Q: What surface does this minibinder cover on its target, an rRNA adenine methyltransferase from Bacteroidota?

The target sequence is MPFDPTNPVIQLCVKGMEIEAKSPELAKDLFIQAWNLATTDVEKFTAAHYLARQQDSVAEKLDWDLRALQLALQSQDDSLTASYPSLYLNVGKGYEELDDPEQAKSYYQRALSYTHHLPTDGYGKMIKQGIESGLKRLMV

The starting design is MSSEDEEMRDAIREFAKDYKKPRKGLRKSLFSRFSSSSSSSDSLSKLLFYAFKADAARRFIDDDDLKDLFDDLIEKVLNED

Co-folded model of the target and the binder:
């Protein structure tokens, strides 16, 4: 289970999420602390995911989303395989927002290739629909 | 509402229902005098993973009303007694 509640990196990320709506600058500071404390690929992946959401520009967000994807893949942690579709989808959306539809389509197609790892629950349906919607938007 | 929006709405409601399960498990573990800390840790680990999933999935909800529904349902899951 990648989210060990006794892991101090995970604890910082959780605390940041809890206060993010009221104190977004303080939440970002906690995610930076999590990133700096992280030593394993799973820990770095987790912090990078939350830092991506705190970026002001699409380009900076995409840079962090690419880091998160690479770290998840490097970890070879089987518990993160179900997250691969959403990680590729994140990168695809970043490229689409930067007006790079060929890269966006490439990453959406790669996200689609991993959808068999998605659970057959509400989360899995949300992610699958996000991928299909992205591919539909990019059809010529 | 489009059929794509209807499908997303149903998926959102299903996700919130799924998220509720580990939330309830944690409360039961905390109220049991003989609950093992391993059981509480398992429920907390699942809850944290669902929080990560919620954060990851939210950005792909295109419709603002559905995004508000998602936020409302997740808030209720987290605050349910």
């Amino acid at each position: 289970m990648p989210f060990d509640p006794t892991n101090p990196v995970i604890q910082l990320c959780v605390k940041g999420m809890e206060i993010e709506a009221k104190s977004p600058e303080l939440a970002k500071d906690l995610f930076i602390q999590a990133w700096n404390l992280a030593t394993t690929d799973v820990e770095k992946f987790t912090a990078a995911h939350y830092l991506a959401r705190q970026q002001d520009s699409v380009a900076e967000k995409l840079d962090w989303d690419l880091r998160a994807l690479q770290l998840a893949l490097q970890s070879q942690d089987d518990s993160l395989t179900a997250s691969y579709p959403s990680l590729y989808l994140n990168v695809g959306k970043g490229y689409e927002e930067l007006d790079d539809p060929e890269q966006a389509k490439s990453y959406y197609q790669r996200a689609l290739s991993y959808t068999h790892h998605l659970p057959t629950d509400g989360y899995g349906k949300m992610i699958k629909q996000g991928i299909e919607s992205g591919l539909k938007r990019l059809m010529v | 509402m489009s059929s794509e929006d209807e499908e997303m709405r149903d998926a959102i409601r299903e996700f919130a229902k799924d998220y509720k399960k580990p939330r309830k498990g944690l409360r039961k573990s905390l109220f049991s005098r003989f609950s093992s800390s391993s059981s509480s840790s398992d429920s907390l680990s699942k809850l944290l993973f669902y929080a990560f999933k919620a954060d990851a999935a939210r950005r792909f909800i295109d419709d603002d009303d559905l995004k508000d529904l998602f936020d409302d349902l997740i808030e209720k899951v987290l605050n349910e007694d």

A: It covers a mostly helical face and the target's N-terminal tail. Binder helix 1 lies along target residues 121 to 136, while helix 2 runs from the tail past His49 and Arg53 to Asn90. All structures and binding outcomes here come from computation, not measurement.

Q: Binder Asp62, in the loop after helix 2, forms a salt bridge with target Arg137. Before I order Asp62Phe, does it hurt binding?

A: Yes, predicted binding suffers badly. The ring rests against target Lys93 and Arg137, but probably cannot replace a negative charge beside these basic residues. The starting design stays.

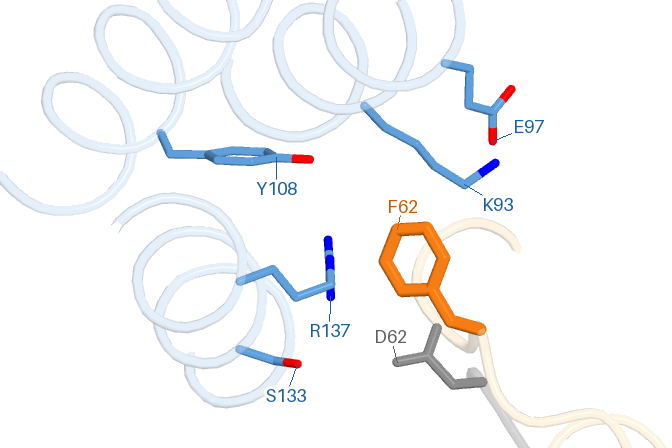
Asp62Phe near target Lys93 and Arg137, with the old side chain gray, the new one orange and target residues blue. Dashes in these pictures mark polar contacts in a single prediction; the discussion ignores those that don't recur across predictions.

Q: Lys53 in binder helix 2 leans on target Tyr123. Is Lys53Leu bad news?

A: Yes, predicted binding falls sharply, and the mutant has no reliable placement on the target. Lysine's reach or charge may matter, though that contact alone doesn't explain the loss.

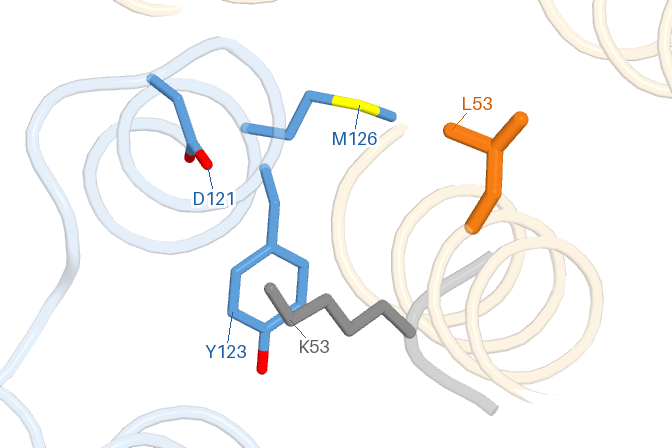
Lys53Leu overlaid on the earlier pose, near target Asp121, Tyr123 and Met126.

Q: Binder Phe15, in helix 1, covers target Gly122, Tyr123 and Met126. Binder Arg59, in helix 2, pairs with target Asp65 and hydrogen-bonds to Asn90, close to positive Lys61. Does Phe15Met/Arg59His improve or spoil binding?

A: It is predicted to spoil it severely, leaving no trustworthy pose. Losing either the aromatic surface or the salt bridge could be responsible.

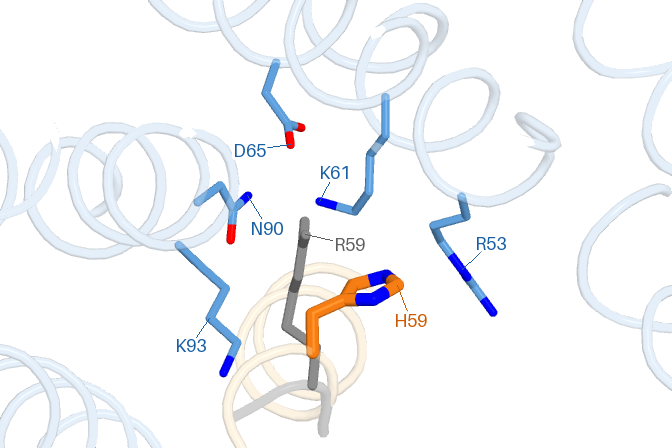
Arg59His near target Lys61, Asp65 and Asn90.

Q: Phe60, at the end of binder helix 2, sits against target Leu89, Asn90, Lys93 and Ile127. How does Phe60His change affinity?

A: It raises predicted affinity. Histidine still packs against target Leu89 and Asn90 and adds hydrogen bonds to Ser86 and Asn90, so a polar ring seems to suit this partly polar site. This becomes the best design so far, and later mutants carry His60.

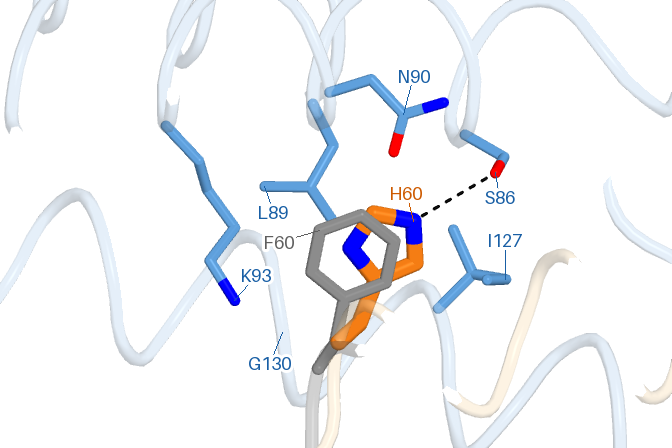
Phe60His among target Ser86, Leu89, Asn90 and Ile127.

Q: Glu7 in binder helix 1 lies near target Glu132, a like charge, and binder Lys53 still touches target Tyr123. My budget only covers improvements. Does Glu7Leu/Lys53Gly qualify?

A: It doesn't; predicted binding goes down. The binder shifts, Leu7 finds no lasting partner, and Gly53 only grazes target Tyr123 and Ile127. Lost packing and a floppier helix may outweigh any relief from repulsion.

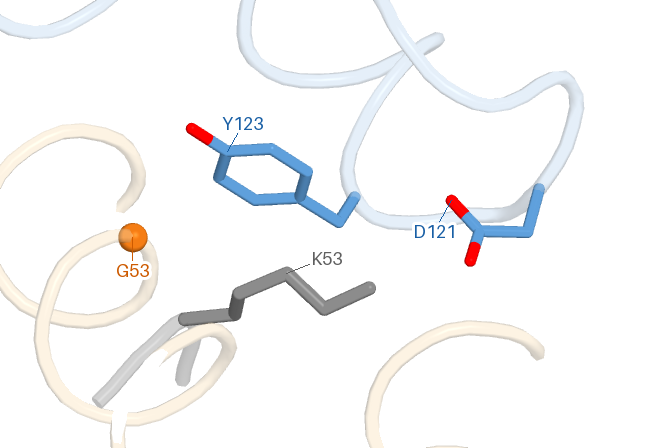
Lys53Gly near target Asp121 and Tyr123.

Q: Phe52 in binder helix 2 nestles among target Phe3, Phe45, His49 and Tyr50. Binder Asp62 now pairs with target Lys93 and Arg137 and hydrogen-bonds to Ser133. Before I order Phe52Lys/Asp62Glu, does it hurt?

A: Yes, modelled binding suffers. Glu62 keeps the salt bridges but loses target Ser133, while Lys52 loses target Tyr50. A charge in that aromatic pocket is a plausible cost, although either mutation could contribute.

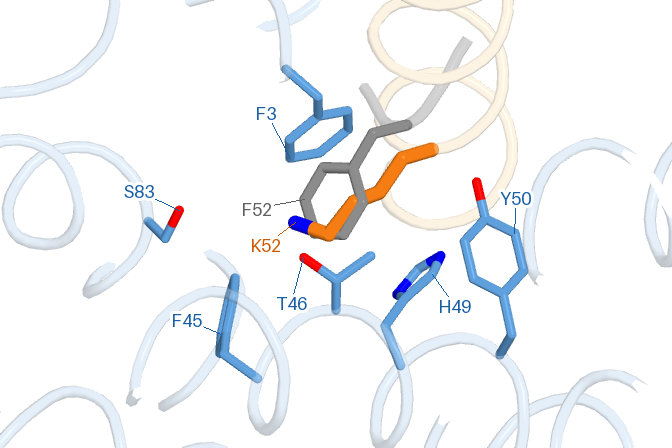
Phe52Lys among target Phe3, Phe45, His49 and Tyr50.

Q: Asp55 in binder helix 2 hydrogen-bonds to target His49 and forms a salt bridge with Arg53. Is Asp55Tyr bad news?

A: Yes, the predicted loss is large, and no dependable pose emerges. A bulky ring may fit poorly where a small polar group reaches those partners.

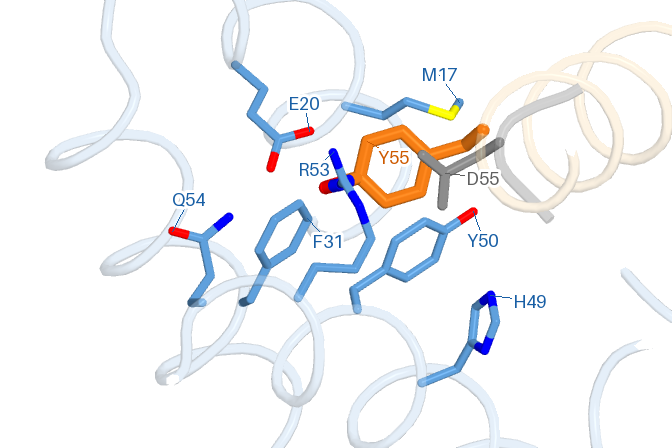
Asp55Tyr near target His49, Tyr50 and Arg53.

Q: Glu4, early in binder helix 1, pairs with target Lys136. Does Glu4Asp improve or spoil binding?

A: It seems to do neither in the predictions. Aspartate keeps the salt bridge and hydrogen-bonds to target Gln129, so either acid appears to serve. Glu4 stays.

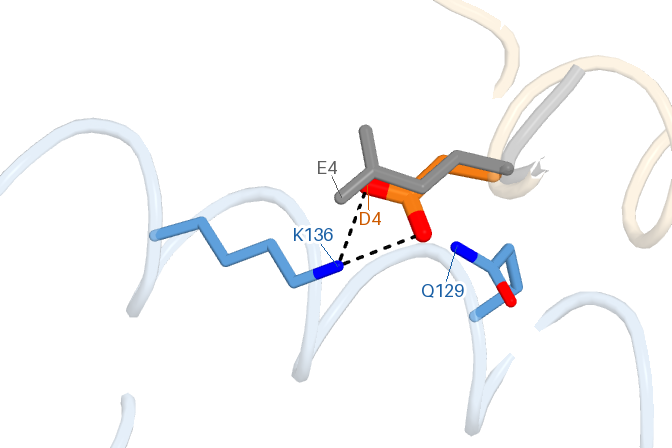
Glu4Asp beside target Gln129 and Lys136.

Q: Binder Lys53 contacts target Tyr123, and binder Asp62 engages target Lys93, Ser133 and Arg137. How does Lys53Ile/Asp62Tyr change affinity?

A: It lowers predicted affinity greatly. Ile53 still reaches target Tyr123, but Tyr62 merely lies against Arg137, with the salt bridges and hydrogen bond gone. That echoes Asp62Phe, though losing the lysine may also cost something.

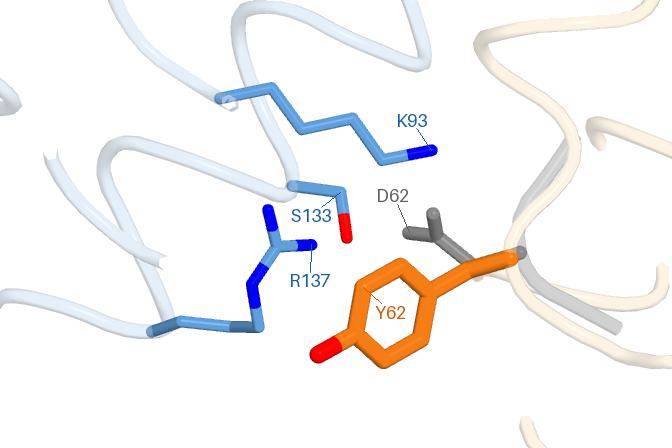
Asp62Tyr near target Lys93, Ser133 and Arg137.

Q: In binder helix 1, Ala11 fits against target Lys125 and Met126, while Asp18 hydrogen-bonds to the target's Gly122 backbone, near negative Asp121. Does Ala11Glu/Asp18Tyr qualify for my budget?

A: It doesn't; predicted binding drops steeply, and the binder's position becomes uncertain. Both side chains grow and may crowd the target helix, but their effects can't be separated.

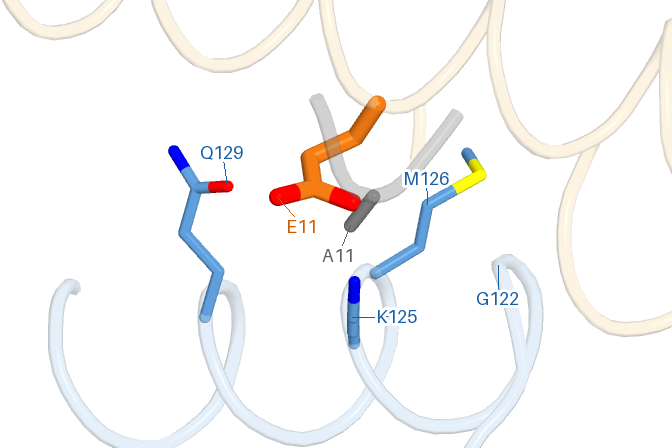
Ala11Glu near target Lys125, Met126 and Gln129.

Q: Phe49 in binder helix 2 touches target Met1 and Phe3, and binder Asp62 holds its salt bridges to target Lys93 and Arg137. Before I order Phe49Leu/Asp62Ser, does it hurt?

A: Yes, predicted binding suffers heavily, with no credible pose. Serine cannot form salt bridges, which fits the earlier losses at position 62, but leucine's share is unknown.

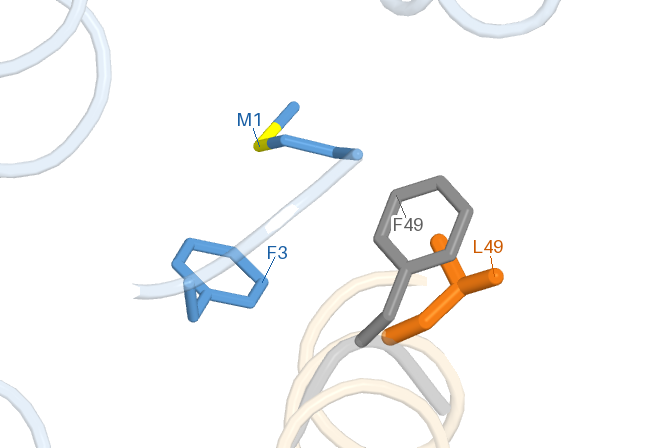
Phe49Leu beside target Met1 and Phe3.

Q: Glu14 in binder helix 1 lies against target Asp121 and Gly122 and pairs with Lys125. Is Glu14Asp bad news?

A: No, the prediction is neutral. The shorter acid gives up the packing but keeps the salt bridge, which is probably the more useful contact. Glu14 stays.

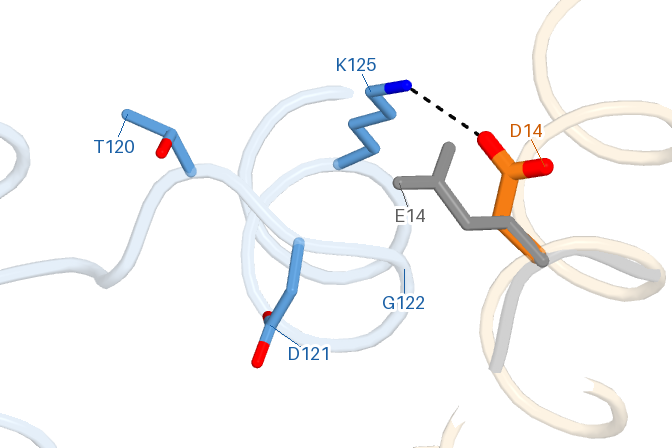
Glu14Asp near target Asp121, Gly122 and Lys125.

Q: Binder Phe52 fills the pocket of target Phe3, Phe45, His49 and Tyr50, and Ala57, further along helix 2, meets target Tyr123 and Met126. Does Phe52Glu/Ala57Pro improve or spoil binding?

A: It is predicted to spoil it badly, and no convincing complex forms. Glutamate would bury a charge among rings and proline could disrupt the helix; either might be enough.

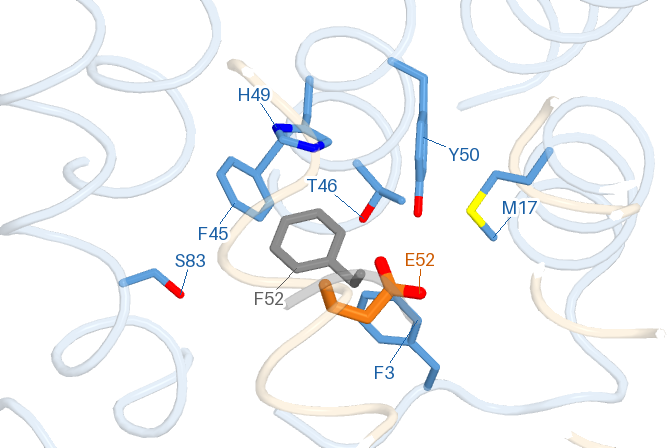
Phe52Glu overlaid on the earlier pose, among target Phe3, Phe45, His49 and Tyr50.

Q: Leu48 in binder helix 2 contacts target Phe3, Pro5 and Val14, and its neighbor Phe49 touches target Met1 and Phe3. How does Leu48Ile/Phe49Gln change affinity?

A: It raises predicted affinity. Ile48 keeps leucine's partners and also reaches target Ile10, while Gln49 stays against target Phe3 and hydrogen-bonds to the Met1 backbone. Fuller packing and a polar link to the tail may both help. Both mutations join His60 in the best design so far.

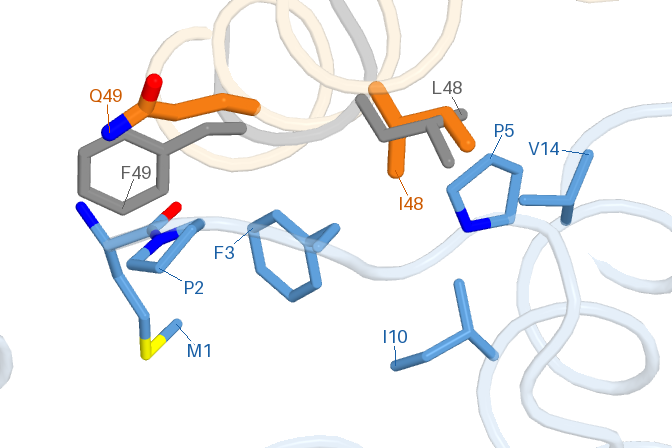
Leu48Ile/Phe49Gln beside target Met1, Phe3, Pro5, Ile10 and Val14.

Q: Ala56 in binder helix 2 only brushes target His49 and Ser86. Does Ala56Ile qualify for my budget?

A: It doesn't; predicted binding is flat. Isoleucine packs against target His49 and Tyr123, but binder His60 loses its hydrogen bond to target Ser86, perhaps cancelling the gain. Ala56 stays.

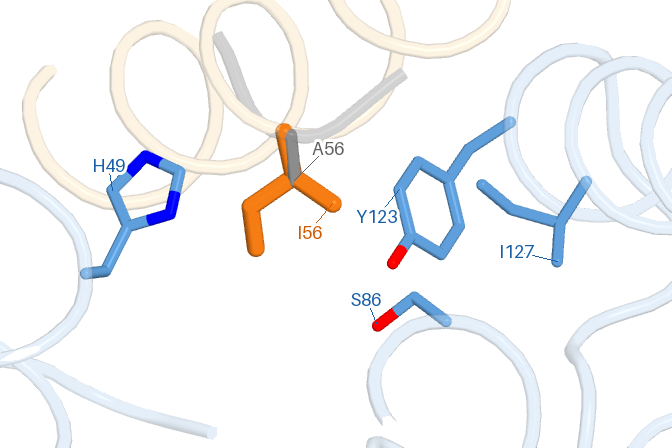
Ala56Ile among target His49, Ser86 and Tyr123.

Q: Binder Gln49 hydrogen-bonds to the target's Met1 backbone and touches Phe3. Before I order Gln49Glu, does it hurt?

A: No, it is predicted to be essentially neutral. Glutamate keeps those contacts and also packs against target Met1, suggesting that the hydrogen bond matters more than charge. Gln49 stays.

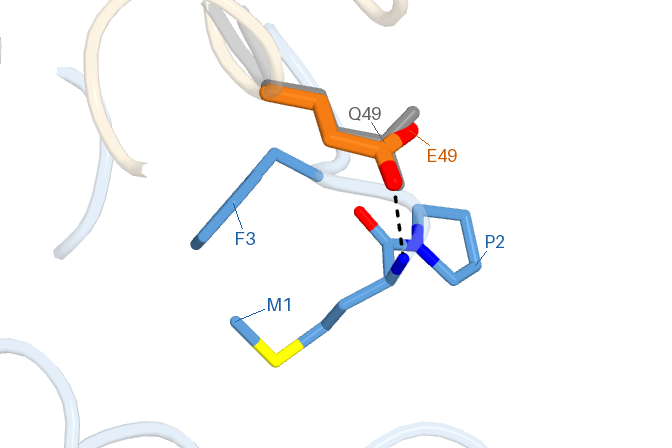
Gln49Glu beside target Met1, Pro2 and Phe3.

Q: Ser41 in binder helix 2 scarcely reaches target Pro5, and binder Asp55 engages target His49 and Arg53. Is Ser41Arg/Asp55Gln bad news?

A: No, predicted binding is about the same, so neither mutation is kept. Arg41 settles against target Pro5. Gln55 loses the salt bridge and the bond to target His49, but hydrogen-bonds to Arg53 and touches Met17 and Tyr50. These new contacts may compensate.

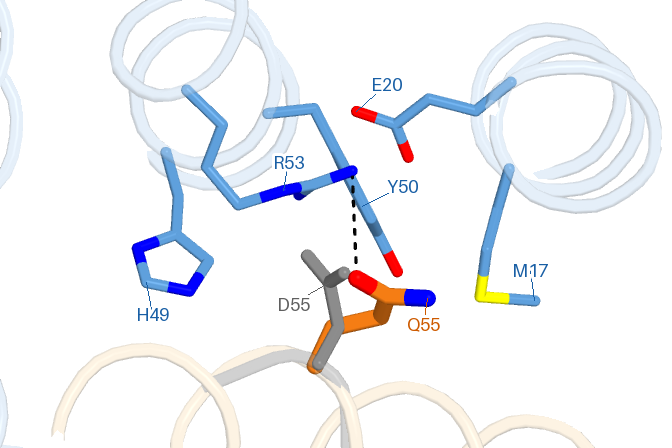
Asp55Gln near target Met17, His49, Tyr50 and Arg53.

Q: Which design comes out best overall?

A: The one carrying Leu48Ile/Phe49Gln/Phe60His, which is predicted to bind better than the start and has a confidently modelled interface.

Its sequence is MSSEDEEMRDAIREFAKDYKKPRKGLRKSLFSRFSSSSSSSDSLSKLIQYAFKADAARRHIDDDDLKDLFDDLIEKVLNED

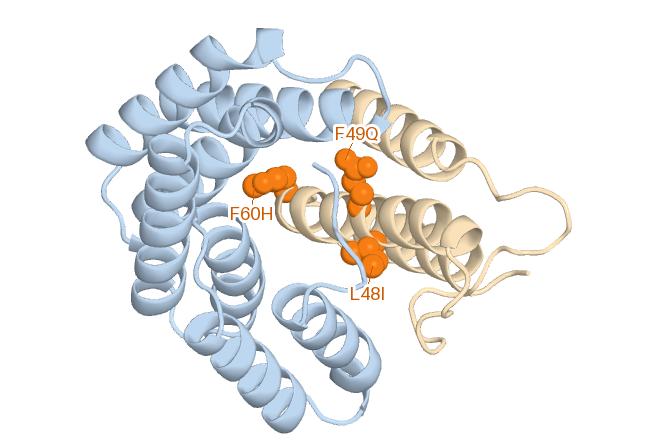
The final complex, with the target pale blue, the binder pale orange and side chains that differ from the start as orange spheres.

Q: What does this target want from a binder?

A: The predictions favor a nonpolar core with well-placed polar groups around it. In the best design, binder Ile48 and Phe52 cover the target's tail and aromatic pocket, while binder Met8, Ala11, Ile12, Phe15 and Ala57 gather around target Met126. Most of these contacts are not probed singly, so their individual worth is uncertain.

The clearest preferences are at binder positions 60 and 62: a ring that can hydrogen-bond to target Ser86 and Asn90, and an aspartate facing target Lys93 and Arg137. The predictions also favor keeping binder Lys53 against target Tyr123 and, less certainly, Arg59 paired with target Asp65. Alongside Ile48, binder position 49 takes glutamine or glutamate to reach the tail's backbone. Either acid serves at binder positions 4 and 14, opposite target lysines.

They disfavor phenylalanine at binder position 62, leucine at 53 and tyrosine at 55, where aspartate or possibly glutamine fits. Paired mutations also caution against a charge at 52, proline at 57 and larger side chains at 11 and 18.